# Designing a minibinder for arsenate reductase

This site on arsenate reductase poses a problem of polar chemistry. Its loops and helices present arginines, asparagines, serines and threonines, with few hydrophobic side chains. A binder has to cover that surface while replacing the hydrogen bonds it takes away from water.

Target sequence: MHLYGLKNCSTCKKAINWLDGHAVEYVFTDYREVPLAASDLVRYAQHLGGWEKLVNRASPTWRKLDAAEQAAVSDEQWTSLIARNPTLVRRPLTVYADGSVSTGFNEARFAKKLQGE

Starting binder, 93 residues: GNLSEFVNYEERARARFSRRLRRAYERHAEEIEEALQVLNMYVDEMTAENFRREARFMRRAYERILREAPPEVREVLRALYRQLMADLRRAAR

Folding the sequences together gives this model.
Amino acid sequence: MHLYGLKNCSTCKKAINWLDGHAVEYVFTDYREVPLAASDLVRYAQHLGGWEKLVNRASPTWRKLDAAEQAAVSDEQWTSLIARNPTLVRRPLTVYADGSVSTGFNEARFAKKLQGE
Amino acid sequence: GNLSEFVNYEERARARFSRRLRRAYERHAEEIEEALQVLNMYVDEMTAENFRREARFMRRAYERILREAPPEVREVLRALYRQLMADLRRAAR
Repeated sequence: MHLYGLKNCSTCKKAINWLDGHAVEYVFTDYREVPLAASDLVRYAQHLGGWEKLVNRASPTWRKLDAAEQAAVSDEQWTSLIARNPTLVRRPLTVYADGSVSTGFNEARFAKKLQGE
Repeated sequence: GNLSEFVNYEERARARFSRRLRRAYERHAEEIEEALQVLNMYVDEMTAENFRREARFMRRAYERILREAPPEVREVLRALYRQLMADLRRAAR
């Protein structure tokens, strides 16, 4: 299980605390320090069902974008936008051993994924 | 974010939940956690300098979330938001 997010994010801390408490092996990467690759972002958006599922348009980062940036539609536009504004990505972004992806933290979801891994 | 390291509103609010609110949280955990992700993204970028401006935008996002939430979920979110704002005001001093 690989988690991507920010070290100081409270949602990321909740996920990490749960994994530690269940002795689950995971890797955590801060995506400001190690940027997510464009090809990975496209794959994650596809698994989630669209860029709207990967990017949080309710976020302050989104609010500060100009109109051209907010009009992103192509994969290239989205990956370029995220490269410049990594905090657009919902967090934690979790990549499971089976290649599936989730965003945010939910105990029941994590527990189910551990059973089906 | 600078203020986020001093904010622990979720645990503080949950410690004070009535049995009814705790059950509501458990029944709607995924929807509530999705809403908290939005709020936490704001908190992650807050500093003492920008707190007043960013809190106003966060309140607008929060109010939109409340309007769309079921009544039981709204009750839980109100309790969480009250504690969040208390923590932020304390941290911003």

All structures and binding changes here are computed by a model, not measured. Each trial mutates the template, meaning the best design so far.

## Trial 1

What consequence does F57L, in binder helix 3, have for predicted binding?

Prediction: Binding becomes weaker. F57 rests against target R63, whereas leucine finds no lasting contact. An aromatic face probably suits arginine's flat, charged end better than a small aliphatic group does. The template keeps F57.

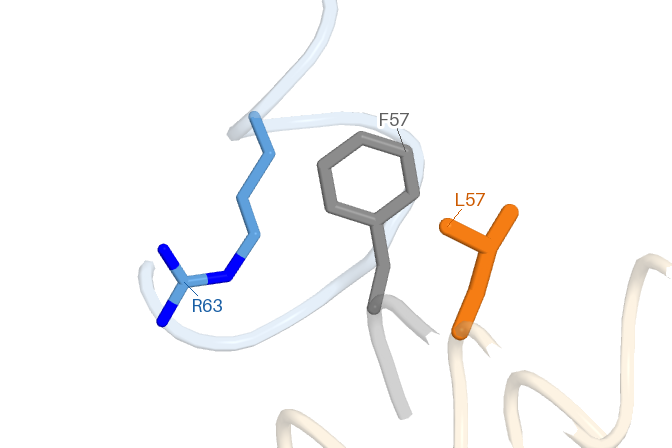
F57L near target R63, with the old side chain gray, the new one orange and target residues blue. Here and below, any dashes link polar atoms that lie close in one sampled model; the discussion ignores those that don't recur across predictions.

## Trial 2

What happens to modelled binding if we go with M41Y, in binder helix 2?

Prediction: It gets weaker. M41 lies against target N56, S59 and R91. Tyrosine keeps N56 and R91, but it and binder Y42 lose S59, and binder V38 leaves target A58. The rigid ring may crowd a spot that flexible methionine fits. M41 stays.

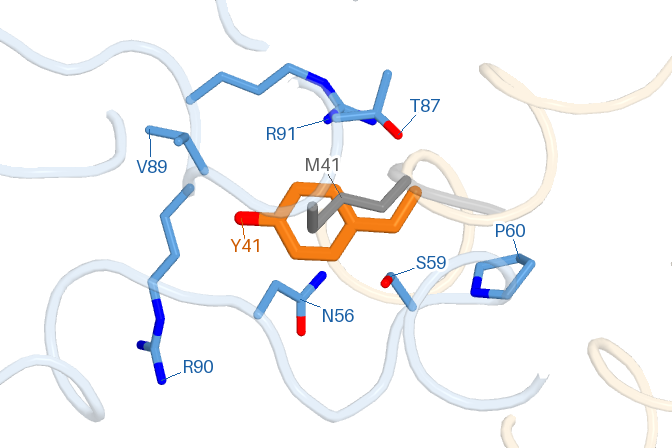
M41Y with target N56, S59 and R91.

## Trial 3

True or false: combining Q37Y and D44E, both in helix 2, is predicted to outperform the template.

Prediction: False, it underperforms. Q37 touches target G104; tyrosine adds T11, R90 and a hydrogen bond to the R91 backbone. E44 keeps aspartate's contact with target C9 and salt bridge with R91. However, binder N40 loses its hydrogen bond to target T11. The contacts do not show which mutation is responsible, and both are dropped.

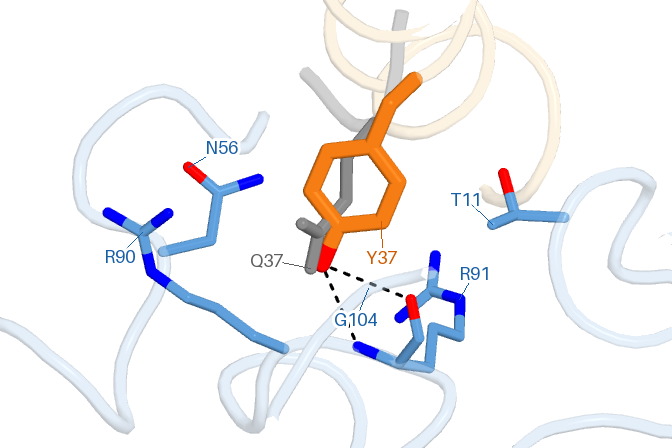
Q37Y with target T11, R90, R91 and G104.

## Trial 4

Is predicted binding better after F57E, or not?

Prediction: No, it is worse. Glutamate could in principle pair with target R63, but it forms no stable contact in place of the ring's. Opposite charge alone seems a poor substitute for aromatic packing, and F57 remains.

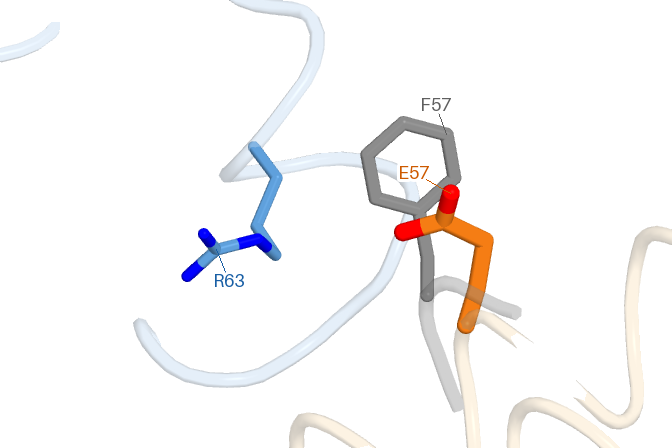
F57E near target R63.

## Trial 5

What consequence does E54K, in helix 3, have for predicted binding?

Prediction: Binding becomes much weaker. E54 forms a salt bridge with target R63; with lysine, the model cannot place the binder reliably. Repulsion between the two positive side chains is a likely cause. The template is unchanged.

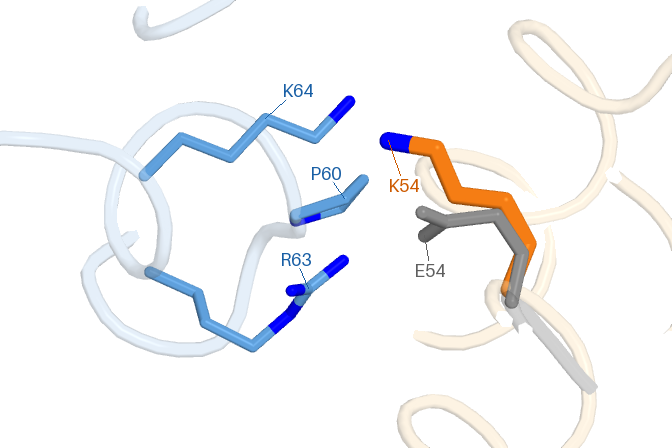
E54K laid onto the earlier design's pose, with target P60, R63 and K64.

## Trial 6

What happens to modelled binding if we go with F57K?

Prediction: It gets far weaker, and the binder's placement becomes uncertain. Lysine removes the ring from target R63 and adds a like charge nearby, which may explain why it fares worse than leucine or glutamate. The mutation is discarded.

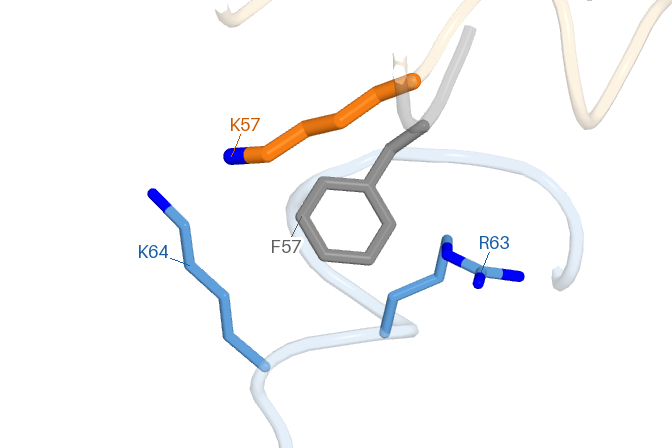
F57K near target R63 and K64.

## Trial 7

True or false: E34Q with Q37S, both in helix 2, is predicted to beat the template.

Prediction: False, it falls short. E34's salt bridge with target R90 gives way to a glancing contact, while the short S37 loses target G104 and only grazes R90. Binder V38, M41 and Y42 also lose some packing. Either mutation could be responsible, and neither is kept.

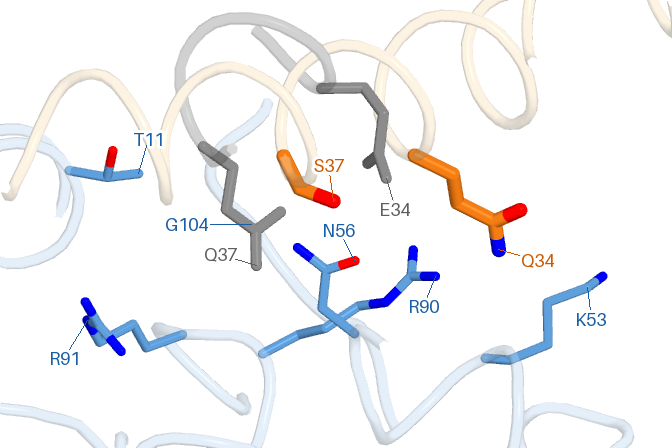
Q37S and E34Q with target K53, R90 and G104.

## Trial 8

Is predicted binding better after V38T, in helix 2, or not?

Prediction: Better, yes. Threonine has nearly valine's shape and still sits against target A58, but its hydroxyl adds a hydrogen bond to target N56. Gaining a polar partner without extra bulk plausibly outweighs the hydrogen bond lost between binder E45 and target T61. V38T enters the template.

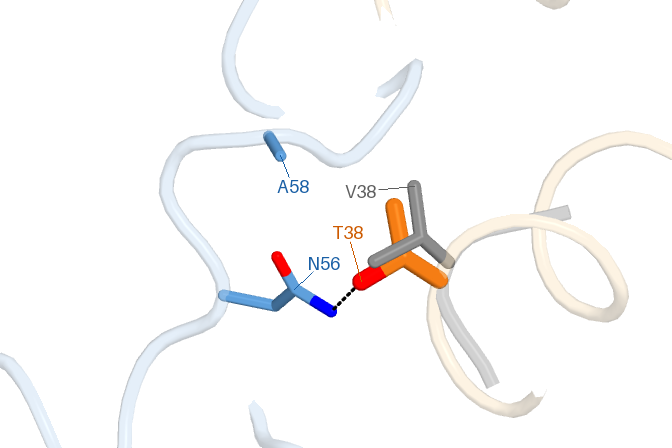
V38T with target N56 and A58.

## Trial 9

What consequence does E33Q, in helix 2, have for predicted binding?

Prediction: Binding becomes much weaker. In this template, E33 hydrogen-bonds to target N106. Glutamine still touches N106 but bonds to the target's E107 backbone instead, and the binder shifts. Salt bridges from binder E30 to target R109 and binder E34 to target R90 disappear. The carboxylate may help hold the helix in register, so E33 stays.

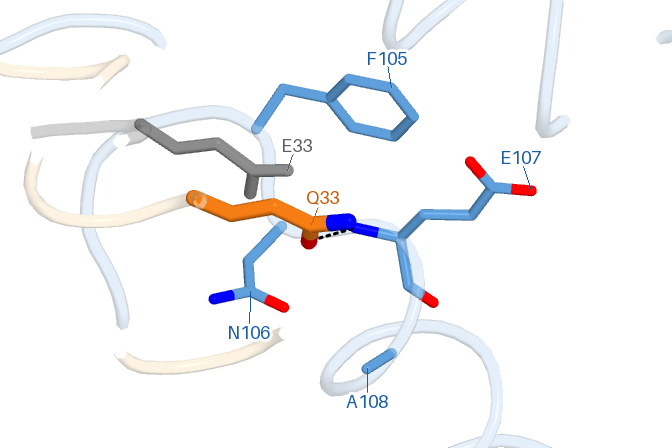
E33Q with target N106 and E107.

## Trial 10

What happens to modelled binding if we go with M41Y now that T38 is present?

Prediction: It gets far weaker. Tyrosine touches target N56 and R91, as methionine does, but its neighbors suffer. Binder T38 loses its bond to N56, and binder Q37 loses its hold on target R90 and the R91 backbone. Crowding is again a plausible cause, and M41 is retained.

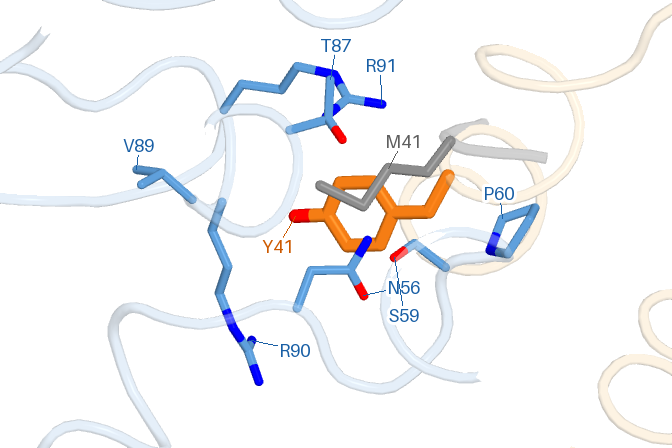
M41Y with target N56, R90 and R91.

## Trial 11

True or false: Y42W, in helix 2, is predicted to outperform the template.

Prediction: True, it does. Tryptophan preserves tyrosine's hydrogen bond to the target's A58 backbone and its packing on S59 and P60, and also reaches R63. The broader ring apparently compensates for two lost salt bridges, binder E45 to target K64 and binder E54 to target R63. Y42W joins V38T in the template.

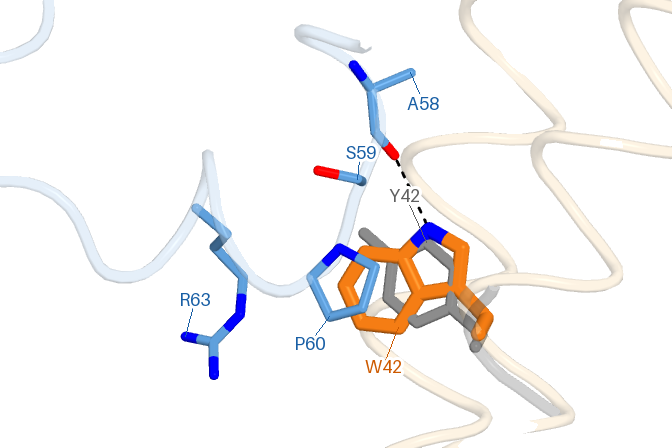
Y42W with target A58, S59, P60 and R63.

## Trial 12

Is predicted binding better after Q37L, or not?

Prediction: No, it is worse. Leucine keeps glutamine's contact with target R90 and adds G104, but cannot hydrogen-bond to the R91 backbone. Binder W42 also loses target R63. Hydrophobic packing seems not to replace what the amide offers, and Q37 stays.

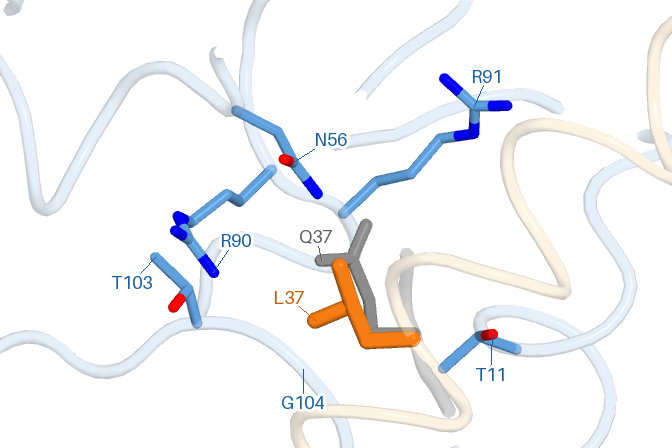
Q37L with target R90, R91 and G104.

## Trial 13

What consequence does M41E have for predicted binding?

Prediction: Essentially none. Glutamate trades methionine's packing on target N56 and S59 for a hydrogen bond to N56, and still touches R91. Binder D44 loses its salt bridge with R91. A slender polar side chain appears acceptable here, but without a gain the template keeps M41.

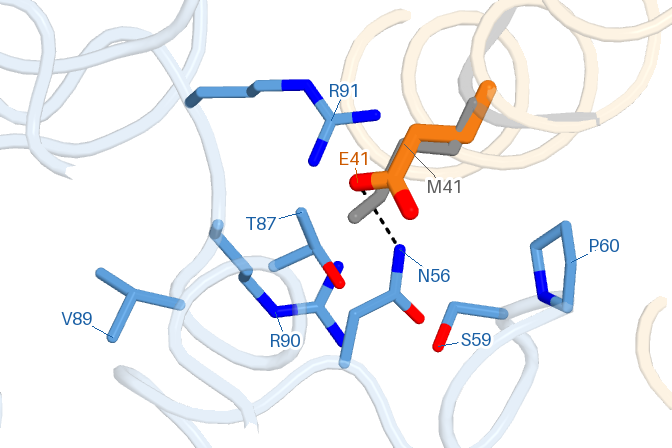
M41E with target N56, S59 and R91.

## Trial 14

What happens to modelled binding if we go with M41Y alongside T38 and W42?

Prediction: It gets far weaker. Tyrosine keeps target N56 and R91 and exchanges S59 for R90. Binder Q37 switches its hydrogen bond from the target's R91 backbone to that of F105, and binder N40 loses its bond to target T11. The ring again seems to disturb its neighbors, and it is rejected.

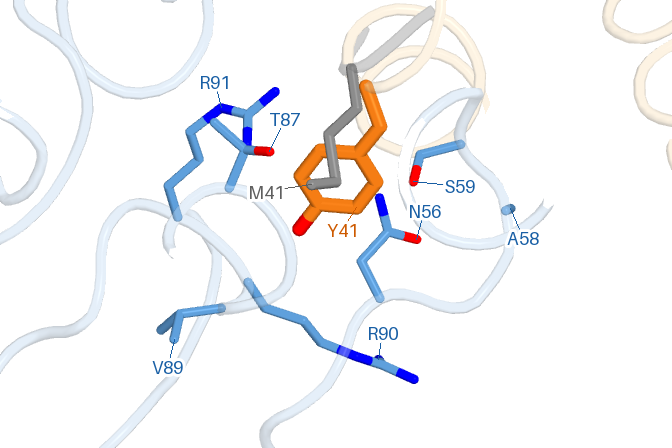
M41Y with target N56, S59, R90 and R91.

## Trial 15

True or false: E34Q with M41V is predicted to outperform the template.

Prediction: False, the two roughly tie. Q34 replaces the salt bridge to target R90 with hydrogen bonds to target T103. V41 gives up target N56, S59 and R91 and touches P60. Both mutations may be harmless, or their effects may cancel. Neither is carried forward.

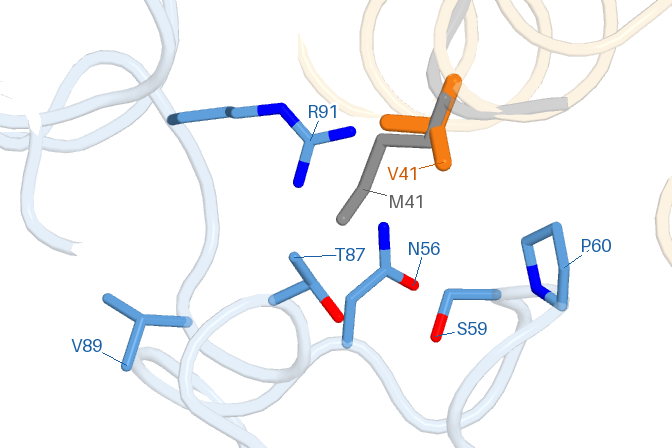
M41V with target N56, S59, P60 and R91.

## Trial 16

Is predicted binding better after Q37K, or not?

Prediction: No, it is far worse. Glutamine lies against target R90 and bonds to the R91 backbone, whereas the lysine variant has no dependable modelled position. A positive charge beside two arginines is probably unfavorable. Q37 remains.

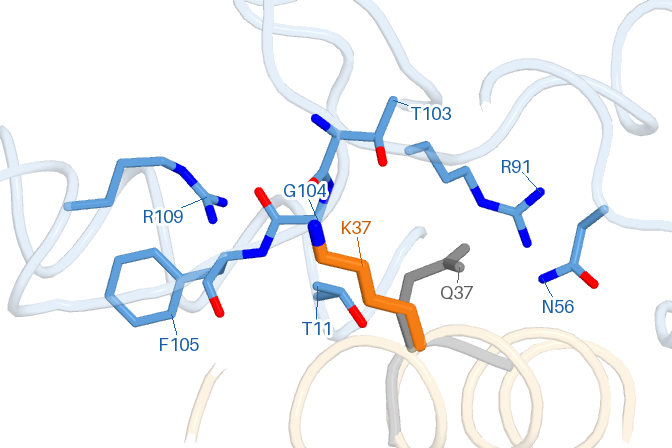
Q37K laid onto the earlier design's pose, with target N56, R91 and G104.

## Trial 17

What consequence does T38Y have for predicted binding?

Prediction: Binding becomes much weaker, with no convincing arrangement of the complex. Threonine fits against target A58 and bonds to N56. Tyrosine also has a hydroxyl, but carries it on a ring that is probably too large for this spot. T38 stays.

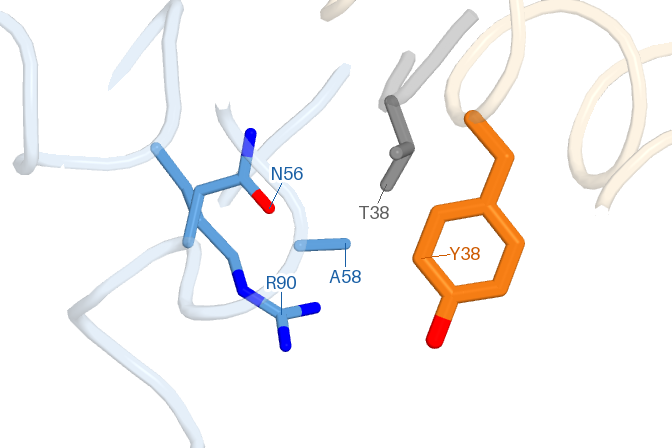
T38Y with target N56, A58 and R90.

## Trial 18

What happens to modelled binding if we go with E33D and T38I together?

Prediction: It gets far weaker. D33 keeps the hydrogen bond to target N106 but loses glutamate's packing there. I38 cannot form threonine's bond to target N56 and only brushes N56, A58 and R90. That makes isoleucine a suspect, although the pair does not isolate it. Both are dropped.

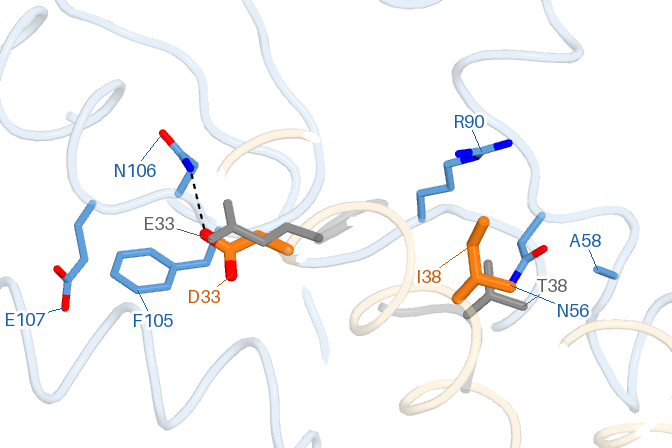
T38I and E33D with target N56, A58 and N106.

## Trial 19

True or false: A29S with E33D, both in helix 2, is predicted to outperform the template.

Prediction: True, it comes out ahead. A29 scarcely reaches target N106, whereas serine hydrogen-bonds to it. D33 keeps its own bond to N106 with less packing, and binder E30 now touches N106 too. This polar cluster may offset the salt bridge lost between binder D44 and target R91. The credit belongs to the pair, and both are kept.

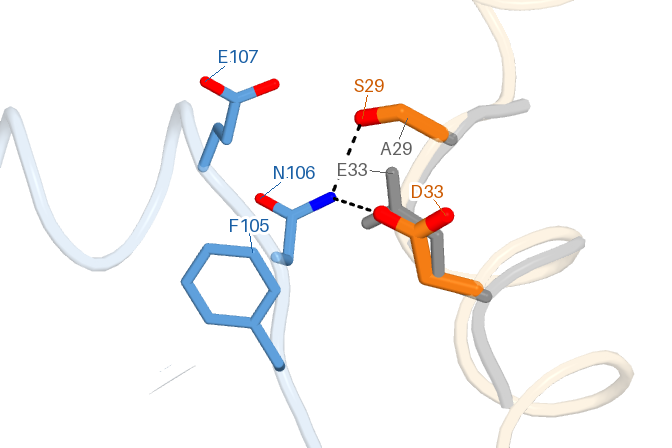
E33D and A29S with target F105, N106 and E107.

## What this target wants

The best design carries A29S, E33D, V38T and Y42W. It has a confidently modelled interface and is predicted to bind far better than the starting binder.

Final sequence: GNLSEFVNYEERARARFSRRLRRAYERHSEEIDEALQTLNMWVDEMTAENFRREARFMRRAYERILREAPPEVREVLRALYRQLMADLRRAAR

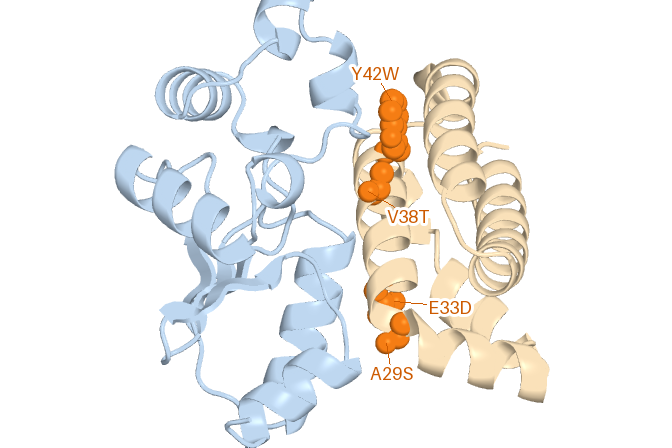
The final complex, with the target pale blue, the binder pale orange and side chains that differ from the start as orange spheres.

The predictions favor an interface carried by binder helix 2, with polar side chains sized to their partners. Binder S29 and D33 meet target N106, a compact T38 meets target N56, and the amide of Q37 reaches the target's R91 backbone. Binder N40 and D44 bond to target T11 and S10, while acidic E10, E30 and E34 pair with target K14, R109 and R90, though some salt bridges can be traded away.

Aromatic rings are favored at two binder positions: W42 across target S59, P60 and R63, and F57 against R63. Position 41 appears to suit a slimmer side chain, such as methionine or glutamate.

The predictions argue against tyrosine at binder positions 38 and 41, leucine at 37, removing the charge at 33 or the ring at 57, and lysine at 37, 54 or 57, where it would face the target's arginines.